Student: Which surface of the target does this nanobody cover? The target is a single-stranded nucleic acid binding transcription factor from Bacilli, or possibly one domain of it.

Target sequence: MRTLYDVQQLLKRFGIYVYIGKRIWDIELMMVELKKLHENGLIENDEYLPALLILKQEHRKEDEQTKE

Starting nanobody: QVQLQESGGGLVQPGGSLRLSCAASGFTSDYTVMSWVRQAPGEGREWVSYIMWFTGSPYYADSVKGRFTIARDNVKNTLYLLMDSLKSDDTAVYYCARIDLRYMRPDGVSGIDVWGQGTQVTVSS

Predicted structure:
Amino acid sequence: MRTLYDVQQLLKRFGIYVYIGKRIWDIELMMVELKKLHENGLIENDEYLPALLILKQEHRKEDEQTKE
Amino acid sequence: QVQLQESGGGLVQPGGSLRLSCAASGFTSDYTVMSWVRQAPGEGREWVSYIMWFTGSPYYADSVKGRFTIARDNVKNTLYLLMDSLKSDDTAVYYCARIDLRYMRPDGVSGIDVWGQGTQVTVSS
Repeated sequence: MRTLYDVQQLLKRFGIYVYIGKRIWDIELMMVELKKLHENGLIENDEYLPALLILKQEHRKEDEQTKE
Repeated sequence: QVQLQESGGGLVQPGGSLRLSCAASGFTSDYTVMSWVRQAPGEGREWVSYIMWFTGSPYYADSVKGRFTIARDNVKNTLYLLMDSLKSDDTAVYYCARIDLRYMRPDGVSGIDVWGQGTQVTVSS
């Protein structure tokens, strides 16, 4: 688990396709969907935590690009 | 049944400040995005600010960045807009609004599924 693409592939395993059309919104929605998979017991911490870290890192990158 | 109620509008001089509040009753979800939208006389509705309810991440239109602050109180289910350095261009009816993140659109208003009644803000010398 190393990239945003890998998180997208994780979500696709459960039939979840995230594309609102703006990268920051896609990242926000992916964080919601990932949390829901974990809460419902469909993924465990060994998948959840690495994926969440990637999403937080990508969120920070997008925030830095849109500040200023 | 979700309902939104704005308050805090009024008449202020240029350079003044106001705090708008929006009481939300009913269900909010992890998909909830809360926003402020304004409409000046004779103009279309303009997105001002929104906050992702799940993460707390705030976002602002360029026209208000640095002057307005959006905030939430999860305990009271209340949305705030703190407006500083007000200008005559800020005169409008301000609406509290809810969007489902899954249906957000680039214009910031087309995906709104719940609207408040609006509160008038007038900036006049």

Tutor: It covers a mostly helical face, where the target's hydrophobic W25, L29, M31 and V32 lie among the charged E28, E33, K35 and K36. All structures and binding effects here are computed, not measured. Numbering runs sequentially along each chain rather than following an antibody scheme.

Student: Is the nanobody substitution L101F predicted to raise, lower or preserve binding?

Tutor: To lower it, so the starting design remains the current lead. In CDR3, L101 rests against the target's I20, E28 and L29. The mutant has no reliable modelled pose; perhaps a rigid ring fits that space poorly.

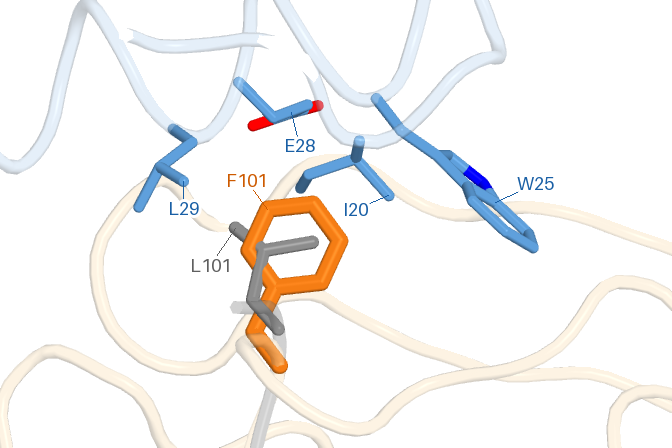
L101F is shown near target I20, W25, E28 and L29, with the old side chain gray, the new one orange and target residues blue. These views use one predicted model apiece and draw its polar contacts as dashes; the description keeps to bonds found in a majority of the models.

Student: What is the expected outcome of G108L relative to the current lead?

Tutor: Likely improved binding, and it is carried forward. This CDR3 glycine makes no lasting contact, whereas leucine reaches the target's W25. Covering more of that large ring plausibly buries additional hydrophobic surface.

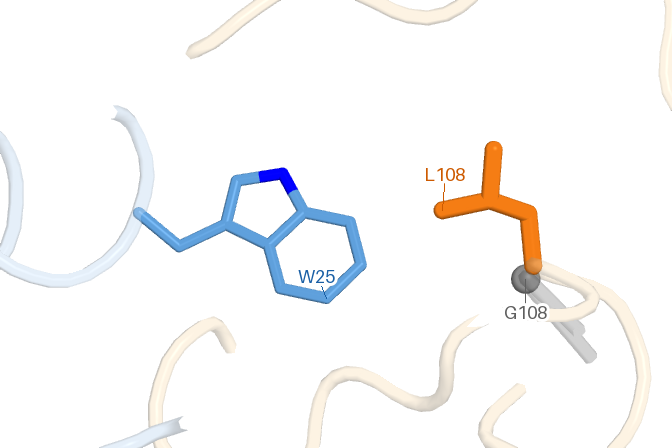
G108L is shown beside target W25.

Student: Where does Y31I stand against the current lead?

Tutor: Behind it in predicted binding. Y31 in CDR1 lies against target L29, V32, E33 and K36 and hydrogen-bonds to E33; isoleucine holds none of these. The binder also loses D30's salt bridge to K35, F54's contact with V32 and T55's with M31, suggesting that the tyrosine helps seat its neighbours.

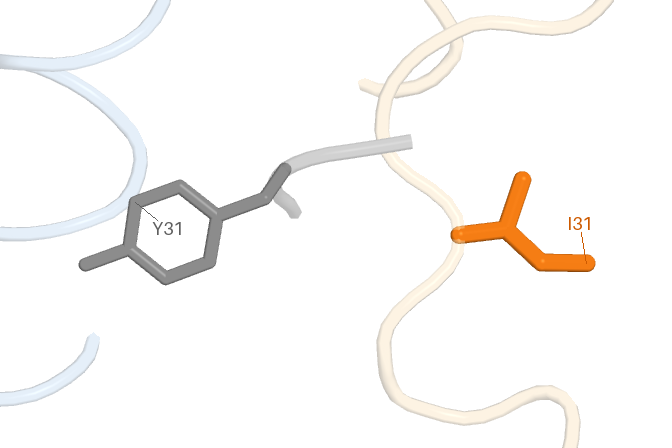
Y31I is shown with the old binder laid onto the new pose and no target residue near enough to draw.

Student: Should Y31Q+L101W strengthen, weaken or preserve modelled binding?

Tutor: It is predicted to weaken it greatly. No dependable pose emerges once both residues touching target L29 are replaced. Glutamine can hydrogen-bond but lacks tyrosine's broad ring, and tryptophan is much bulkier than leucine, so either could contribute.

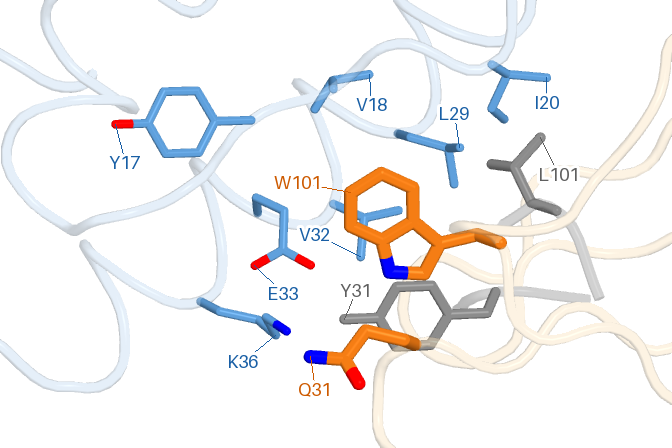
Y31Q+L101W is shown among target I20, L29, V32, E33 and K36.

Student: How is Y31H expected to compare?

Tutor: Binding is likely much impaired, and the mutant cannot be placed with confidence. Histidine is aromatic but shorter, so it may be unable to cover the target's L29 and V32 while also reaching E33.

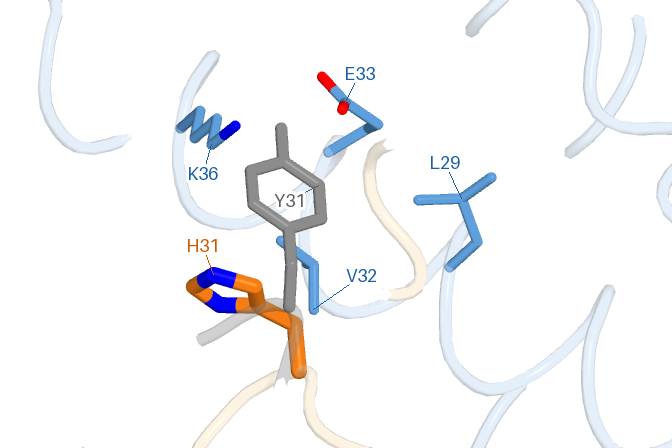
Y31H is shown with target L29, V32, E33 and K36.

Student: Where does T55K fall relative to the current lead?

Tutor: Behind it, by prediction. T55 in CDR2 hydrogen-bonds to target E28 and nestles against E28 and M31. Lysine keeps only the M31 contact, and the current lead's hydrogen bond from S57 to target H59 disappears. The opposite charge yields no salt bridge with E28.

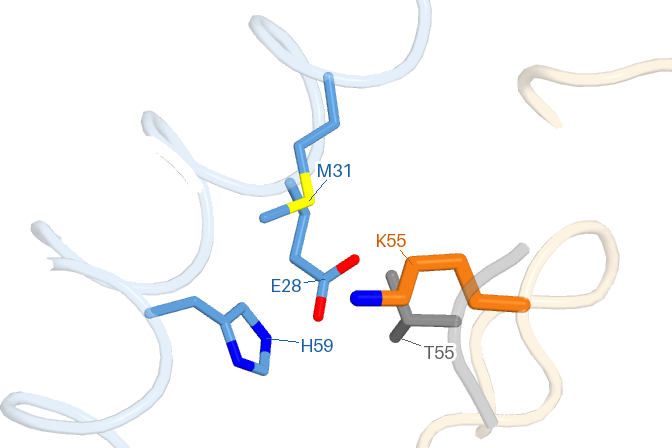
T55K is shown with target E28, M31 and H59.

Student: Does F54I+S57T raise, lower or preserve predicted binding?

Tutor: It lowers predicted binding sharply. In CDR2, F54 covers target M31, V32 and K35, while S57 hydrogen-bonds to E28 and H59. The mutant has no trustworthy pose. Both new side chains branch near the backbone, which might disturb the fit, but their effects cannot be separated.

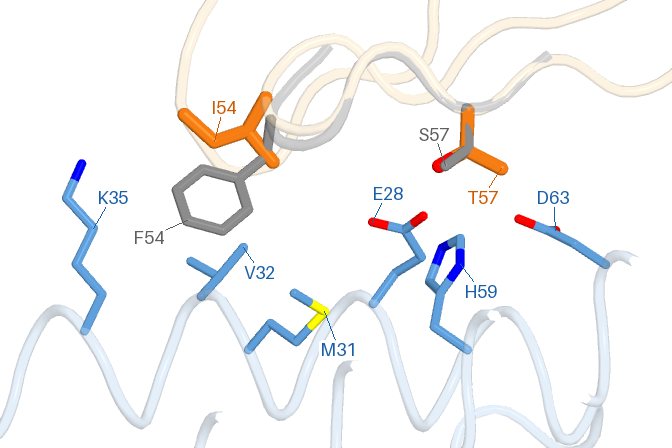
F54I+S57T is laid onto the earlier design's pose, with target E28, M31, V32, K35, H59 and D63.

Student: What is the forecast for Y50E?

Tutor: Likely far weaker binding. Y50 in CDR2 hydrogen-bonds to target W25, and with glutamate the binder's placement becomes uncertain. A shorter side chain probably misses that bond, and a charge may be costly beside a hydrophobic ring.

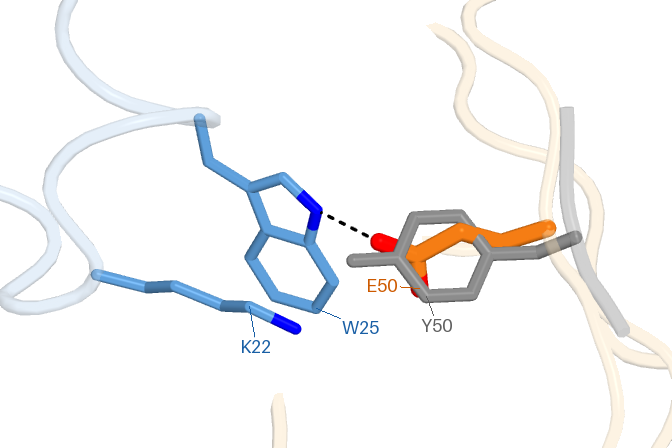
Y50E is shown near target K22 and W25.

Student: How does Y59L place against the current lead?

Tutor: Far behind in computed binding. Y59, also in CDR2, leans on target I24, and the leucine mutant finds no convincing pose. Hydrophobicity alone seems insufficient; tyrosine's reach, flat ring or hydroxyl may matter.

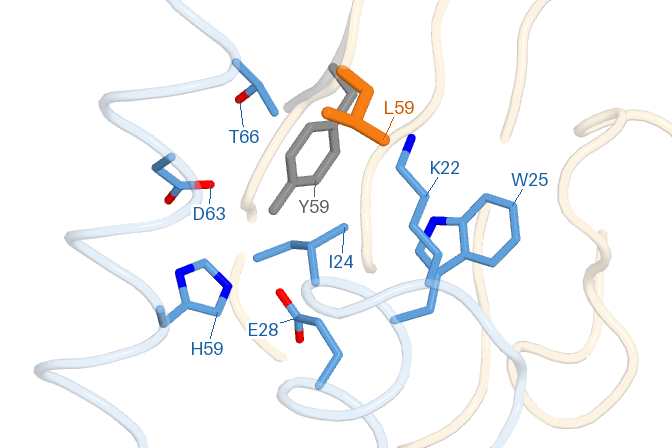
Y59L is laid onto the earlier design's pose, near target I24, W25, E28, H59 and D63.

Student: Is T55E expected to increase, reduce or maintain binding?

Tutor: The prediction is reduced binding. Like lysine, glutamate keeps target M31 but loses E28, and binder S57 loses its bond to H59. A new salt bridge from binder D30 to target K36 does not make up the difference. Since both charges fare poorly, threonine's compact shape and hydroxyl may be what counts.

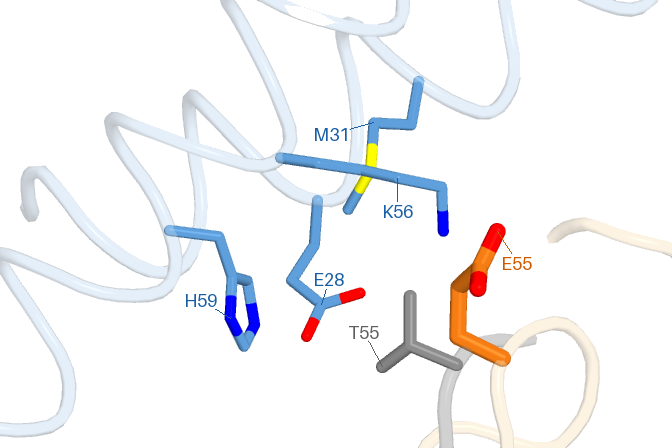
T55E is shown with target E28, M31, K56 and H59.

Student: What outcome is expected for T32D+M52F?

Tutor: Likely improved binding, and both substitutions join G108L in the current lead. Position 32 in CDR1 has no stable target contact before or after. In CDR2, F52 touches target W25 and E28 as methionine does, and binder Y59 gains contact with D63. The ring may fit W25 more snugly, though neither substitution is tested alone.

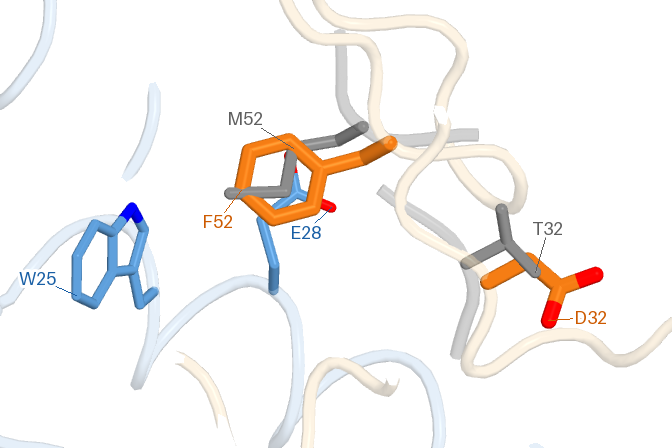
T32D+M52F is shown with target W25 and E28.

Student: Where does D30N+T55N stand?

Tutor: Far behind the current lead in predicted binding. In CDR1, N30 still touches target V32 but lacks aspartate's salt bridge to K35. N55 keeps the hydrogen bond to E28 but loses the packing against E28 and M31, and binder Y31 lets go of K36. Lost charge, looser packing or both could be responsible.

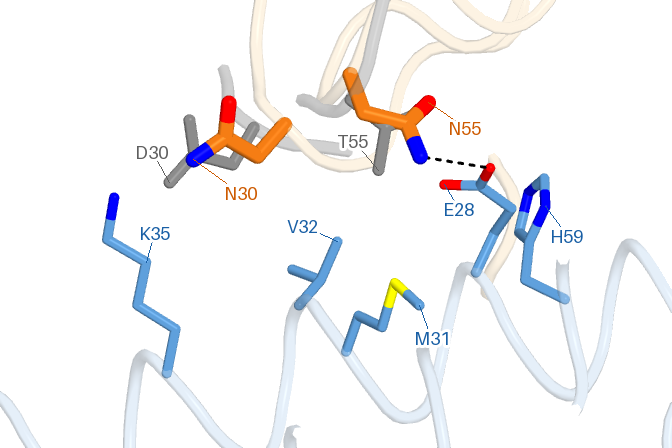
D30N+T55N is shown with target E28, M31, V32, K35 and H59.

Student: Does F52K+M104Y raise, lower or preserve computed binding?

Tutor: Computed binding drops steeply. F52 and the CDR3 residue M104 both press against target W25, and the mutant gives no reliable pose. Lysine brings charge and tyrosine brings rigid bulk, either of which might disrupt that cluster.

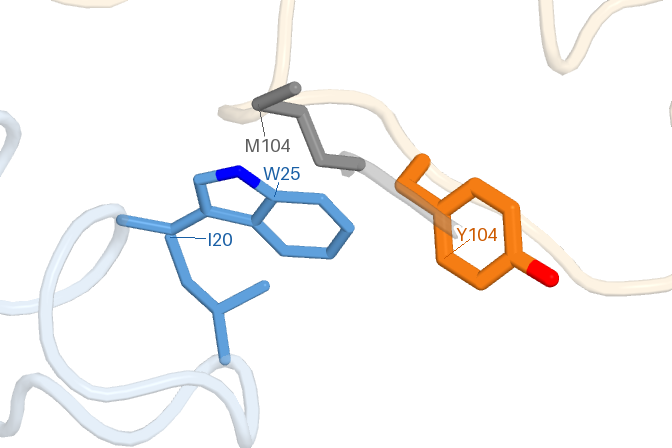
M104Y is shown with the mutant laid onto the earlier design's pose, beside target I20 and W25.

Student: How is F54L expected to fare?

Tutor: Binding is likely improved, and this becomes the current lead. Leucine meets the same target residues as phenylalanine: M31, V32 and K35. The contacts therefore do not explain the gain, although a smaller side chain may settle there more easily.

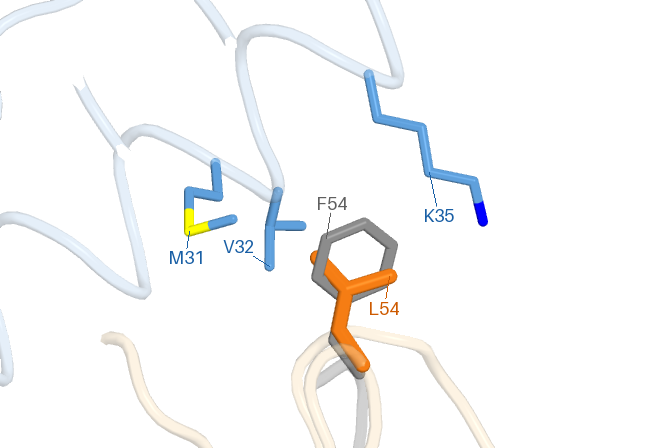
F54L is shown against target M31, V32 and K35.

Student: Where does S57M+L108W sit relative to the current lead?

Tutor: Far behind, as modelled. S57 trades its hydrogen bond to target H59 for methionine's packing against H59 and D63. W108 retains leucine's contact with W25, which binder L101 now touches too. The lost bond or the extra bulk may outweigh these added contacts.

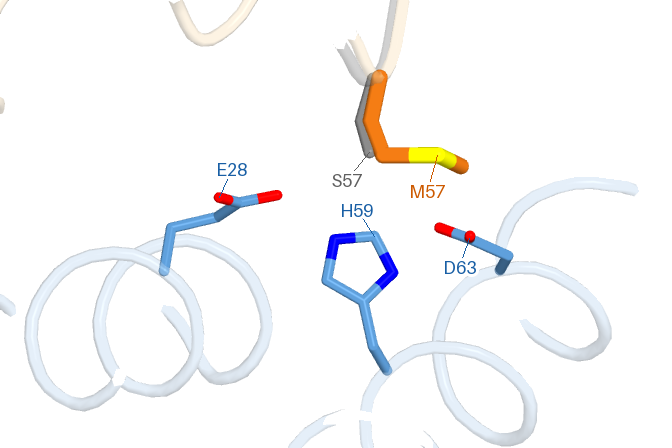
S57M is shown with target E28, H59 and D63.

Student: Is L101I predicted to raise, lower or preserve binding?

Tutor: To roughly preserve it, and the current lead keeps leucine. Isoleucine holds target E28 and L29 but misses I20, while binder T55 loses contact with M31. Those two contacts seem to matter little here, and a nonaromatic side chain of the same size appears acceptable.

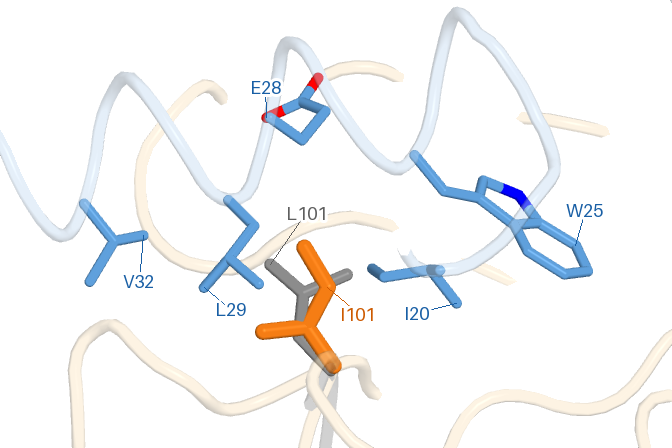
L101I is shown among target I20, W25, E28, L29 and V32.

Student: What is the expected result of W53V+P58T?

Tutor: Likely improved binding, and both CDR2 substitutions are kept. Position 53 makes no persistent target contact with either side chain. P58 only grazes target K67, whereas T58 forms a backbone hydrogen bond with it. Removing proline may let the backbone adjust, but W53V could also contribute indirectly.

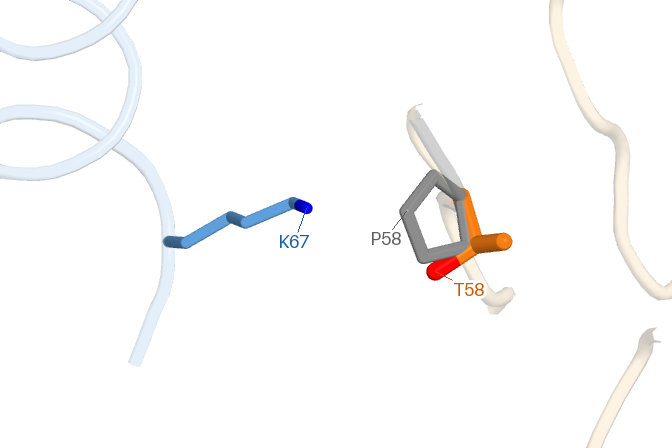
P58T is shown beside target K67.

Student: Which design is best overall?

Tutor: The one carrying T32D+M52F+W53V+F54L+P58T+G108L. It is predicted to bind far better than the start, with a confidently modelled interface.

Its sequence: QVQLQESGGGLVQPGGSLRLSCAASGFTSDYDVMSWVRQAPGEGREWVSYIFVLTGSTYYADSVKGRFTIARDNVKNTLYLLMDSLKSDDTAVYYCARIDLRYMRPDLVSGIDVWGQGTQVTVSS

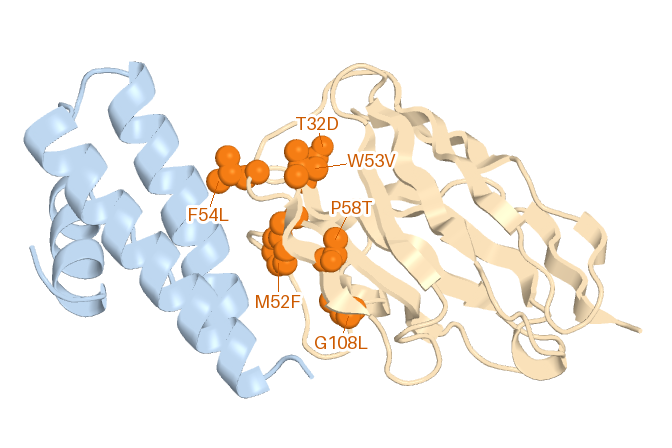
The final complex shows the target in pale blue and the binder in pale orange, with side chains that differ from the start as orange spheres.

Student: What does this target want from a binder?

Tutor: The predictions favor hydrophobic cover for target W25, supplied by binder F52, M104 and L108, with a hydrogen bond from Y50. Along the same helix, they favor binder Y31 spanning L29 to K36, leucine at 54 against M31 and V32, and leucine or isoleucine at 101 beside E28 and L29.

They also favor compact polar partners: binder D30 for K35, T55 for E28 and S57 for H59, though the evidence for D30 and S57 comes from paired substitutions. Toward the target's C-terminus, the best design uses Y59 against D63 and K67, and a backbone bond from T58 to K67.

On the binder, they argue against replacing the tyrosines at 31, 50 and 59, putting aromatic bulk at 101, placing long charged side chains at 55, or bringing charge up against the target's W25.